The target was a bacterial AMMECR1 domain-containing protein. Its binding site combined a strand edge, neighboring helices, and loops bearing aromatic and charged side chains.

Target sequence: MIEAEDQRRLLALARRALEARGRRHPPPEPARGGALDTPSNAFVTIHNQGELRGCLGRLDTEAPLGDTIAQLAASVSDSDPRFFPVSLRELARIDIEISVLTPEREIQSIEEIELGRHGVIVERGVSKGLLLPQVATEQRWDRHAFVSHACLKAWLPHDAWRHGARLFVFEAQVFGEIAFAGKTTPAASS

Starting minibinder, 89 residues: RLRRLSRSFRRLLRRFRRFRRFRRKGKEMFELTAEDGSSIVISANARVDIVPDPDNPGFYKAFLYEPPTIDENGNKLFNPYPLVFTFKR

A model of the two together, with the target as the first chain:
């Protein structure tokens, strides 16, 4: 669980890295301390006025979380093939969201998956795929559908979980600039 | 020439008003334009799964998955969301 101060530090670092990449400036100085020193699987998502604009993550890295986030924030603007590169003019409309994953835990049955809480990883040999918890909720999938799509994400047959693939669950802690910019978050006011 | 694409990808292309091929960072890409003028960009290598949309009778959902991106340092960068597109027939 990443505490609020480290969340702010990670978001500030991501913003500096994104801006530096867009302006072709040197990347920011490394940031250290607390949660920033610990390797974690992580994703950086950017939105433009509420619309998904890019999302990239790193898995299985030994780099400190701070370094991972800075690298992802720099890359997300121009290295997600689903989107054209973010222009310099567009940067002012971009907001940043960070997802930090718990260590994965291997499971033996899809019944162990808690929809809405757990993300899933499917792995067989060198093939690996991951879906975040909210994907199942957004698509209103049951466990079978969720795992089948995770298999497809891993470039495996949709039923690979029945045929030698390993399954893992994880949770994600999500925090973003919008939440810190005074969006209508009841906890901040109450 | 379309015959180098997967069967599911070719089925997807037929559901769009038009498409445009282009290259980006050495990858063959498609910009797909729907009847309403909206568009999406996908790799020729995207994995495509098409199912009926249970919330919109007569409509379909396409789930598109991209392989991991390799950055300039050789690191795999993952995307944890499907790209989802809803279309008619």
């Amino acid at each position: 669980m990443i505490e609020a101060e480290d969340q702010r530090r990670l978001l500030a670092l991501a913003r500096r890295a994104l801006e530096a990449r867009g302006r072709r400036h040197p990347p920011p100085e490394p940031a250290r301390g607390g949660a920033l020193d610990t390797p974690s699987n992580a994703f950086v998502t950017i939105h433009n006025q509420g619309e998904l604009r890019g999302c990239l993550g790193r898995l299985d890295t030994e780099a400190p979380l701070g370094d991972t986030i800075a690298q992802l924030a720099a890359s997300v603007s121009d290295s997600d093939p689903r989107f054209f590169p973010v222009s310099l003019r567009e940067l002012a409309r971009i907001d940043i969201e960070i997802s930090v994953l718990t260590p994965e835990r291997e499971i033996q049955s899809i019944e162990e998956i808690e929809l809405g809480r757990h993300g899933v990883i499917v792995e067989r040999g060198v093939s690996k795929g991951l879906l975040l918890p909210q994907v199942a909720t957004e698509q209103r999938w049951d466990r079978h559908a969720f795992v089948s799509h995770a298999c497809l994400k891993a470039w495996l047959p949709h039923d690979a979980w029945r045929h030698g693939a390993r399954l893992f669950v994880f949770e994600a802690q999500v925090f973003g600039e919008i939440a810190f910019a005074g969006k209508t978050t009841p906890a901040a006011s109450s | 020439r379309l015959r180098r694409l997967s069967r599911s990808f070719r089925r997807l292309l037929r559901r769009f008003r038009r498409f445009r091929r282009f290259r980006r960072k050495g990858k063959e890409m498609f910009e797909l334009t729907a009847e309403d003028g909206s568009s999406i960009v996908i790799s020729a290598n995207a994995r495509v799964d098409i199912v009926p949309d249970p919330d919109n009778p007569g409509f379909y959902k396409a789930f598109l998955y991209e392989p991991p991106t390799i950055d300039e340092n050789g690191n795999k960068l993952f995307n944890p969301y499907p790209l989802v597109f809803t279309f008619k027939r």

All structures and outcomes were computed rather than measured, with each change judged from the predicted interface.

At the start, binder residue Phe78 paired its backbone with target Gly57, and the loop after it lay against target Cys55, Leu132 and Val135. Other binder strands reached the target helix carrying His149, Leu152 and Lys153, and the target loop containing Phe84. Each design was made from the best one so far, the incumbent.

The first design had isoleucine in place of Leu77 and arginine in place of Phe78, neighbors on a binder strand. The leucine had touched target Leu56 and Arg58, the phenylalanine target Phe43 and Leu59. The pair was expected to reduce affinity. Backbone pairing survived and the arginine reached target Lys128, but these positions no longer met Arg58 or Phe43, suggesting a cost in side-chain packing.

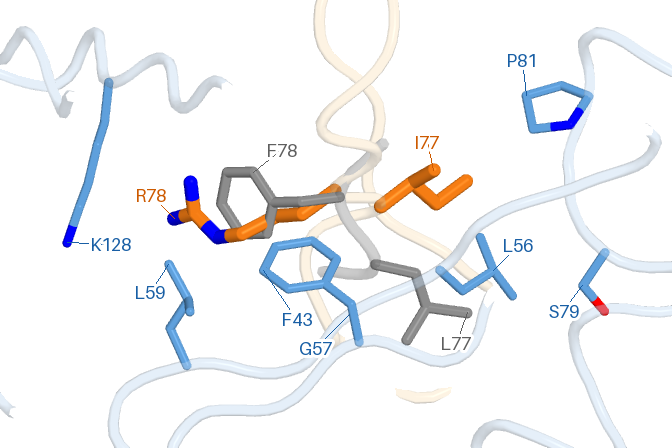
Arginine in place of Phe78 and isoleucine in place of Leu77 near target Phe43, Leu56 and Leu59, with old side chains gray, new ones orange and target residues blue. In every panel, a dashed line is a polar contact in that particular model; the text counts only contacts that most of the models share.

Next came lysine in place of Glu66 and leucine in place of Tyr81, both in binder loops. Glu66 had rested on target Arg82, while Tyr81 had touched target Cys55, Leu132 and Val135 and hydrogen-bonded to Gln134. The design underperformed in silico. The lysine moved to target Pro81, and the leucine found target Leu52 and Arg82 but gave up Gln134 and Val135. Either that exchange or positive charge near Arg82 could have been responsible.

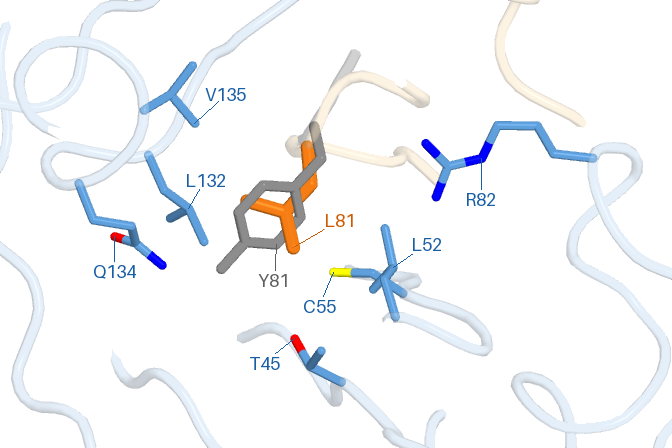
Leucine in place of Tyr81, with target Cys55, Leu132, Gln134 and Val135.

Two strand changes followed: leucine in place of Val41, which had touched target Phe84, and tyrosine in place of Phe78, beside target Phe43 and Leu59. This design was expected to be a stronger binder and became the incumbent. Leu41 spanned target Arg82, Phe83 and Phe84 and paired its backbone with Arg82, while Tyr78 added target Lys128 and Leu130. Both larger side chains plausibly buried more surface, though their contributions could not be separated.

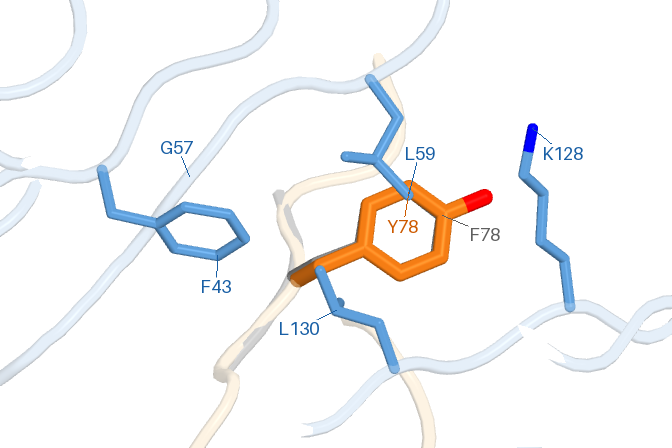
Tyrosine in place of Phe78, with target Phe43, Leu59, Lys128 and Leu130.

Histidine in place of Phe63 was then combined with isoleucine in place of Tyr78. From its strand, Phe63 had lain against target Gln139, Trp141 and His149; Tyr78 had covered target Phe43, Leu59, Lys128 and Leu130. The predicted effect was negative. His63 kept the same partners, now hydrogen-bonding to Gln139, but Ile78 fell short of Lys128 and Leu130. Binder Leu41 and Lys61 also lost hydrogen bonds, so the cost may have been spread across the interface.

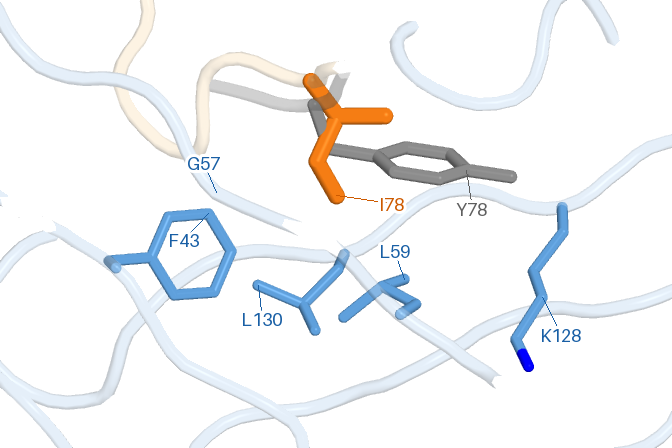
Isoleucine in place of Tyr78, with target Phe43, Leu59, Lys128 and Leu130.

Another design put asparagine in place of Leu41, which had spanned target Arg82 to Phe84, and lysine in place of Tyr65, a strand residue that had hydrogen-bonded to target His149 and touched Leu152 and Lys153. It was disfavored by the calculation. Asn41 lost Phe83, and Lys65 retained only Leu152. A small amide and a flexible, charged chain probably covered these surfaces less well than leucine and an aromatic ring.

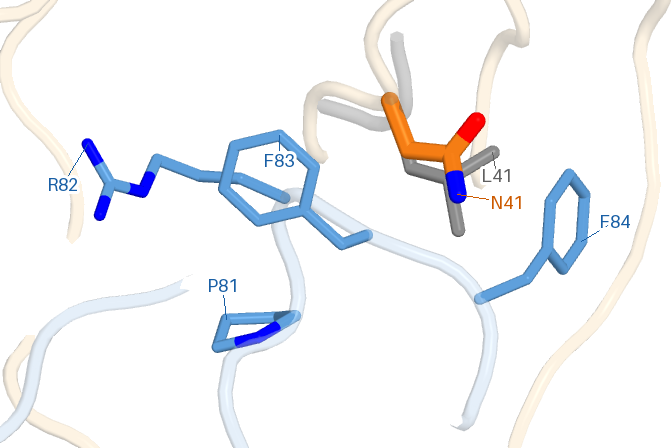
Asparagine in place of Leu41, with target Pro81 through Phe84.

Isoleucine in place of Tyr78 returned, this time with glutamine in place of Leu83. The tyrosine had reached from target Phe43 and Leu59 to Lys128 and Leu130, and Leu83, on a strand, had leaned on target Arg82. The combination was expected to enhance affinity, and both changes were carried forward. Ile78 sat against target Phe43, Gly57 and Leu59 with its backbone still paired, Gln83 stayed on Arg82, and binder Lys25 gained a salt bridge to target Asp78, albeit near the like charge of Arg21. Since isoleucine had also appeared in a disfavored design, the difference presumably lay in keeping Phe63, in giving Arg82 a polar neighbor, or both.

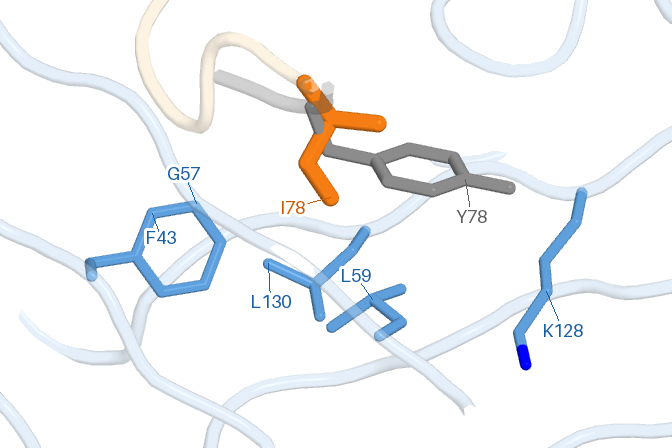
Isoleucine in place of Tyr78, beside target Phe43, Gly57 and Leu59.

The next changes were asparagine in place of Lys61, a strand residue hydrogen-bonded to target Gln139, and glutamate in place of Gln83, against target Arg82. The result was expected to be a much weaker binder. Asn61 had no persistent partner, probably for lack of reach. Glu83 only grazed Arg82, forming no salt bridge despite the complementary charge.

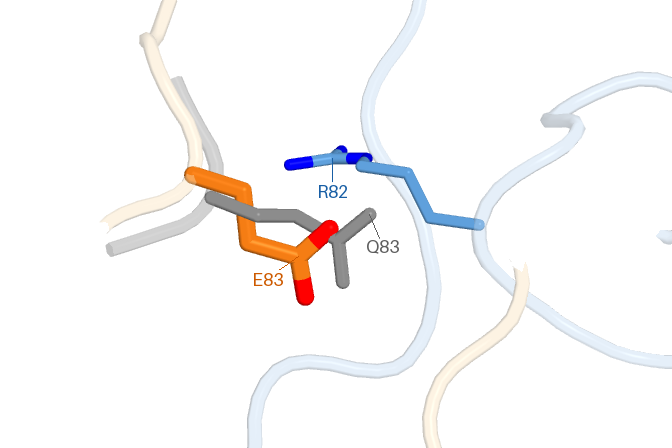
Glutamate in place of Gln83, with target Arg82.

Histidine in place of Arg47 came with aspartate in place of Glu66. From its strand, Arg47 had hydrogen-bonded to the backbone of target Leu152 and Leu156 and lain against Trp155; Glu66 had touched target Pro81. The design underperformed in silico. Asp66 kept its contact and His47 still met Leu152 and Trp155, but the backbone hydrogen bonds were gone. Histidine likely lacked the length and multiple donors that suit arginine to backbone carbonyls.

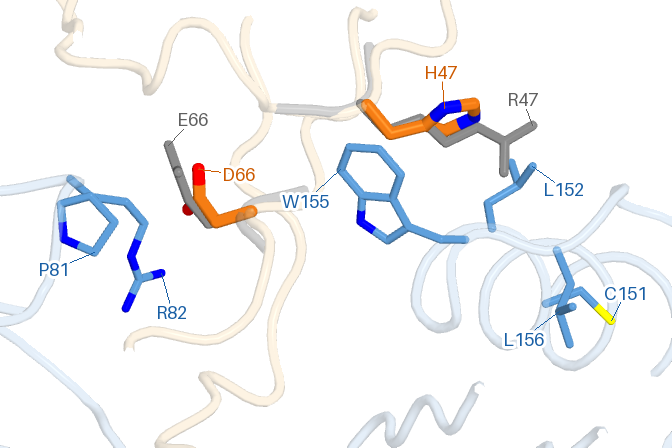
Histidine in place of Arg47 and aspartate in place of Glu66, with target Pro81, Leu152, Trp155 and Leu156.

Threonine was then put in place of both Met29 and Leu41, strand residues that had covered target Pro81 and Arg82 to Phe84, respectively. The predicted effect was strongly negative. Thr29 made no lasting contact, Thr41 merely brushed the loop, and binder Arg24 lost its hydrogen bonds to the backbone of target Asp80 and Phe83. This target loop appeared to need longer nonpolar side chains against it.

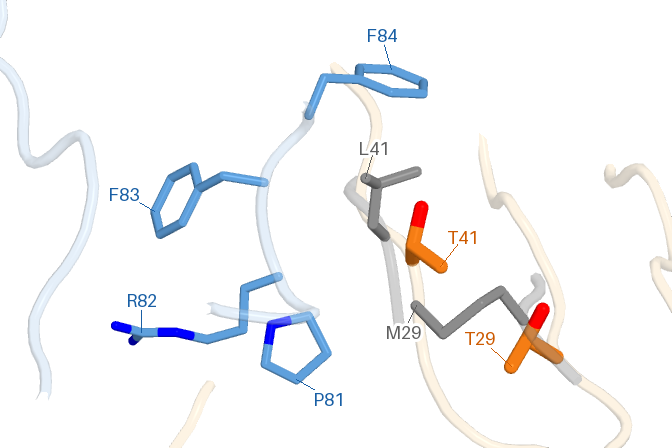
Threonine in place of Met29 and Leu41, with target Pro81 through Phe84.

A further design had glutamine in place of Asp71, a strand residue hydrogen-bonded to target Gln71, and threonine in place of Pro80, a loop residue nestled against target Phe43, Cys55 and Leu132. It was expected to reduce affinity sharply. The new glutamine found no stable partner. Thr80 traded Cys55 for target Leu130, bonding to its backbone, while binder Lys25 lost its salt bridge. The missing polar links and a loop deprived of proline's rigidity may have outweighed the gains.

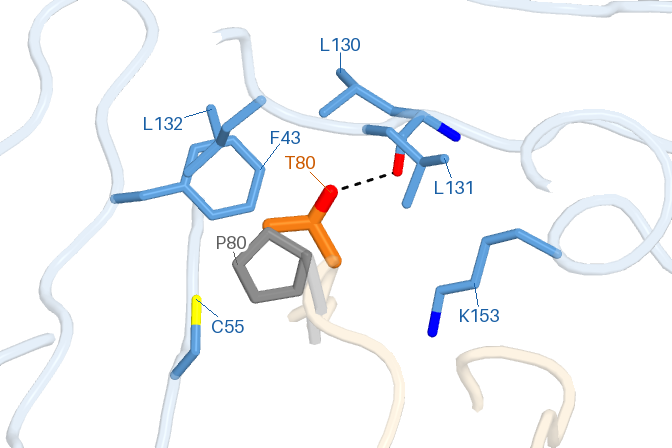
Threonine in place of Pro80, with target Phe43, Cys55, Leu130 and Leu132.

Histidine in place of Phe63 was tried again, with tryptophan in place of Tyr65 on the same strand. Phe63 had touched target Gln139, Trp141 and His149, and Tyr65 had bonded to target His149 and rested on Lys153. The calculation disfavored the pair. His63 made only glancing contacts. Trp65 met target His149, Lys153 and Trp155 without tyrosine's hydrogen bond, and binder Arg47 lost its bond to target Leu156. Extra ring area apparently did not make up for these losses.

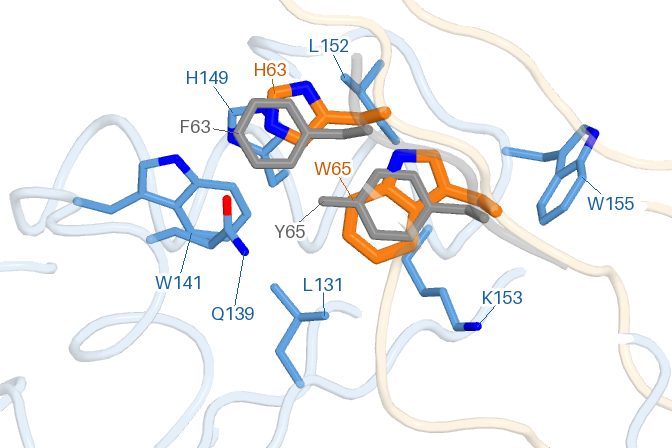
Tryptophan in place of Tyr65 and histidine in place of Phe63, with target Trp141, His149, Lys153 and Trp155.

Tryptophan in place of Tyr65, the partner of target His149 and Lys153, was also paired with glutamate in place of Gln83, the neighbor of target Arg82. This design underperformed by a wide margin in silico. Glu83 stayed on Arg82, and Trp65 reached target Leu131 but again made no hydrogen bond to His149. Binder Arg47 lost its bonds to the target backbone, suggesting that the bulky indole disturbed the surrounding fit.

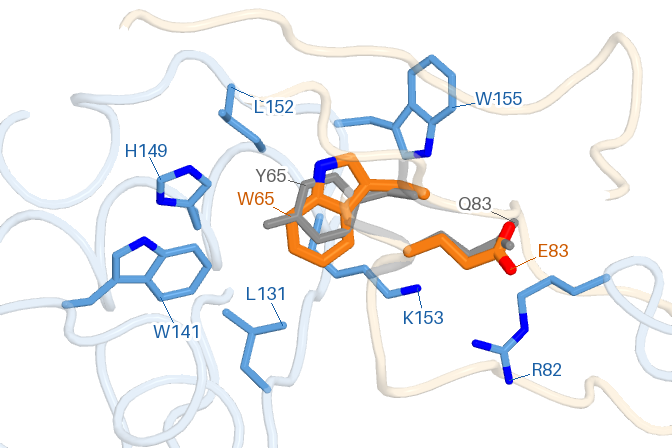
Tryptophan in place of Tyr65 and glutamate in place of Gln83, with target Arg82, Leu131, His149 and Lys153.

Leucine in place of Lys61 and lysine in place of Glu66 altered residues that had bonded to target Gln139 and touched target Pro81, respectively. The design was strongly disfavored by the calculation. It could not be placed reliably on the target, so no contacts explained the result. Loss of a hydrogen-bond donor and a charge reversal near target Arg82 were both possible causes.

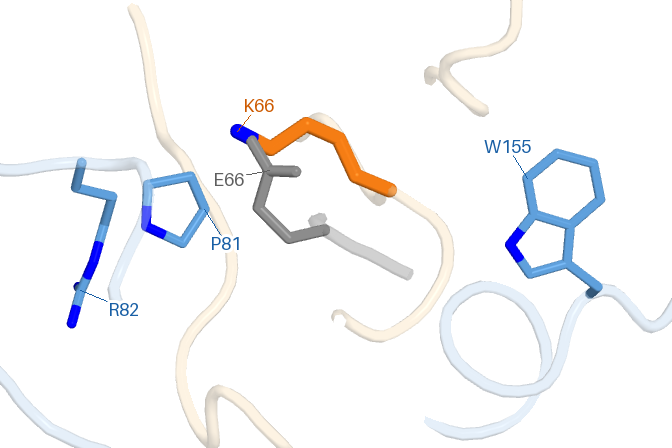
Lysine in place of Glu66, with target Pro81, Arg82 and Trp155.

The binder loops then received phenylalanine in place of Glu66, beside target Pro81, and lysine in place of Tyr81, which had engaged target Cys55, Leu132, Gln134 and Val135. The design was expected to be a far weaker binder. Phe66 touched target Pro81 and Arg82, while Lys81 kept only Gln134 and Val135, with no hydrogen bond. A charge in that largely nonpolar patch may have been costly, as may removing the acid at position 66.

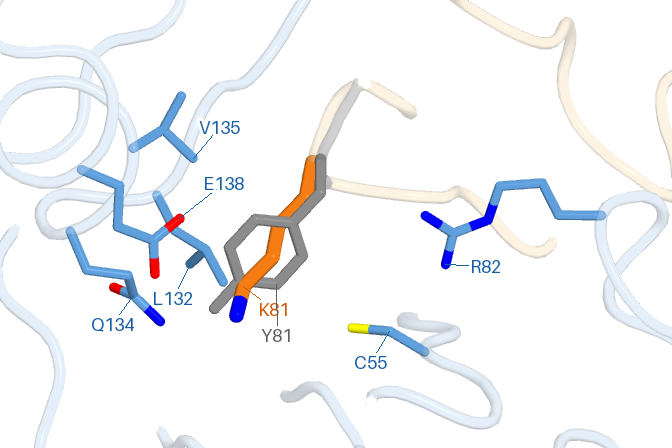
Lysine in place of Tyr81, with target Cys55, Leu132, Gln134 and Val135.

One design combined glutamate in place of Asp49, histidine in place of Phe63, threonine in place of Asn79 and glycine in place of Tyr81. On the strands, Asp49 had touched target Leu152, and Phe63 target Gln139, Trp141 and His149. In the loop, the Asn79 backbone had bonded to target Lys153, and Tyr81 had covered the patch around target Leu132. This design outperformed the incumbent in silico and replaced it.

Glu49 stayed on Leu152, His63 kept only His149, and Gly81 hardly met the target. Thr79 retained the backbone bond and added target Pro81, binder Pro80 gained a backbone bond to Lys153, and binder Pro82 moved from target Val135 to Trp141. Glycine may have let the loop settle in a way that leucine and lysine had not, although no single change could be credited.

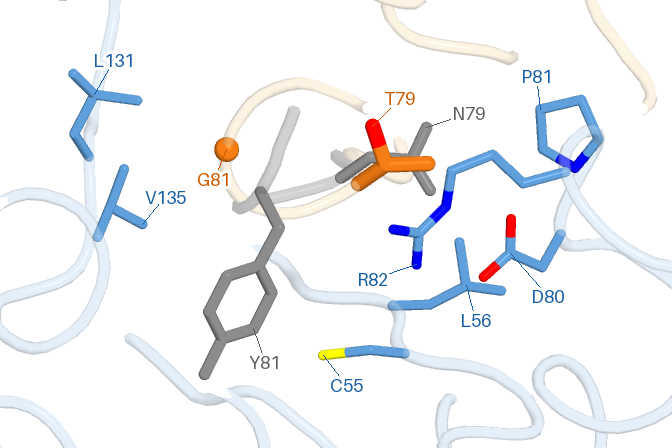
Threonine in place of Asn79 and glycine in place of Tyr81, with target Cys55, Pro81, Arg82 and Val135.

Isoleucine in place of Lys25 accompanied arginine in place of Asp71. Lys25, in a loop close to target Arg21, had formed a salt bridge with target Asp78 and hydrogen bonds to its backbone and to Ser79; Asp71 had bonded to target Gln71. The predicted effect was strongly negative. No dependable binding arrangement emerged, so it remained only an inference that these polar links had helped position the binder.

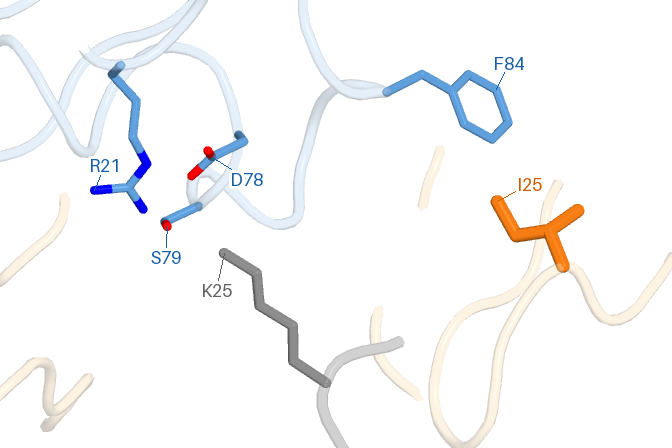
Isoleucine in place of Lys25, laid onto the earlier design's pose, with target Arg21, Asp78 and Ser79.

Another design brought together glutamate in place of Asp55, arginine in place of Tyr65, and proline in place of both Leu77 and Val84. Tyr65 had bonded to target His149 and lain against Lys153 and Trp155. The others had only skimmed the target: loop residue Asp55 at Arg140, Leu77 around Leu56 and Leu72, and Val84 at Gln139. The changes were expected to reduce affinity greatly. The modelled placement was too uncertain to interpret, but both prolines fell in strands, where proline tends to disrupt backbone pairing, and the tyrosine ring was gone.

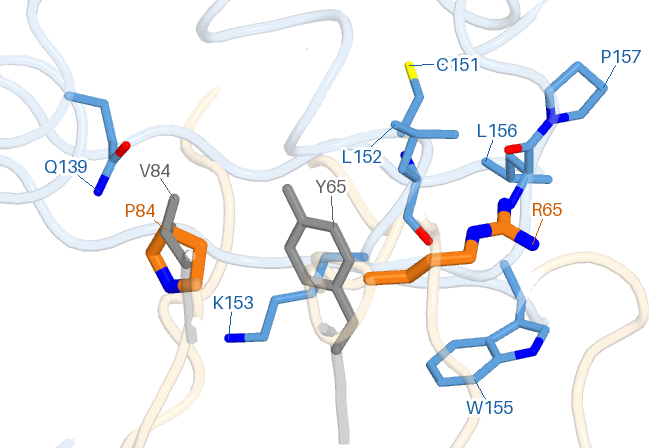
Arginine in place of Tyr65 and proline in place of Val84, laid onto the earlier design's pose, with target Gln139, Lys153 and Trp155.

The best design overall was the incumbent carrying Leu41, Glu49, His63, Ile78, Thr79, Gly81 and Gln83. Its interface was predicted with confidence, and it was expected to be a much stronger binder than the starting design.

Final sequence: RLRRLSRSFRRLLRRFRRFRRFRRKGKEMFELTAEDGSSILISANARVEIVPDPDNPGFYKAHLYEPPTIDENGNKLITPGPQVFTFKR

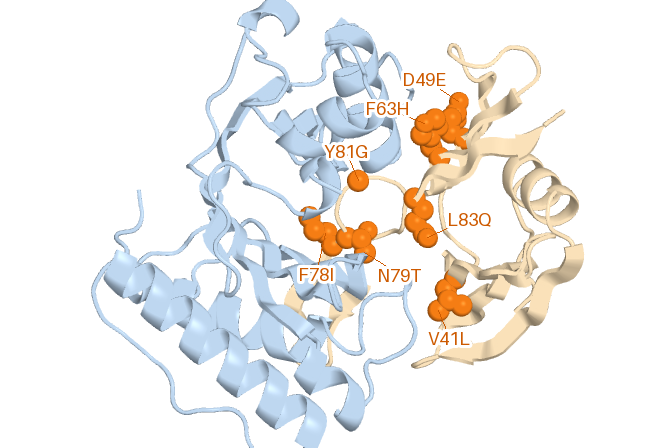
The whole final complex, with the target pale blue, the binder pale orange and side chains that differ from the start as orange spheres.

Because changes always came in groups, the preferences at individual positions remained inferences. Against the target loop from Asp78 to Phe84, the predictions favored long nonpolar side chains at binder positions 29 and 41, supported by Lys25 for the salt bridge and neutral glutamine at 83. Against target His149 to Leu156, they favored binder Arg47 for reaching the backbone and Tyr65 for combining a ring with a hydrogen bond. At the target strand edge, they favored a hydrophobic or aromatic residue at binder position 78, paired with target Gly57 and covering Phe43, followed by a compact threonine, proline and glycine loop. Histidine at binder position 63 was favored only in the design that also had this loop.

The calculations disfavored designs with short polar residues at binder positions 29 or 41, positive charge at 78 or 81, glutamate at 83, or prolines within strands. They also disfavored every design that replaced binder Lys25, Arg47, Lys61, Tyr65, Glu66, Asp71, Leu77 or Pro80, which made those residues the safer ones to keep.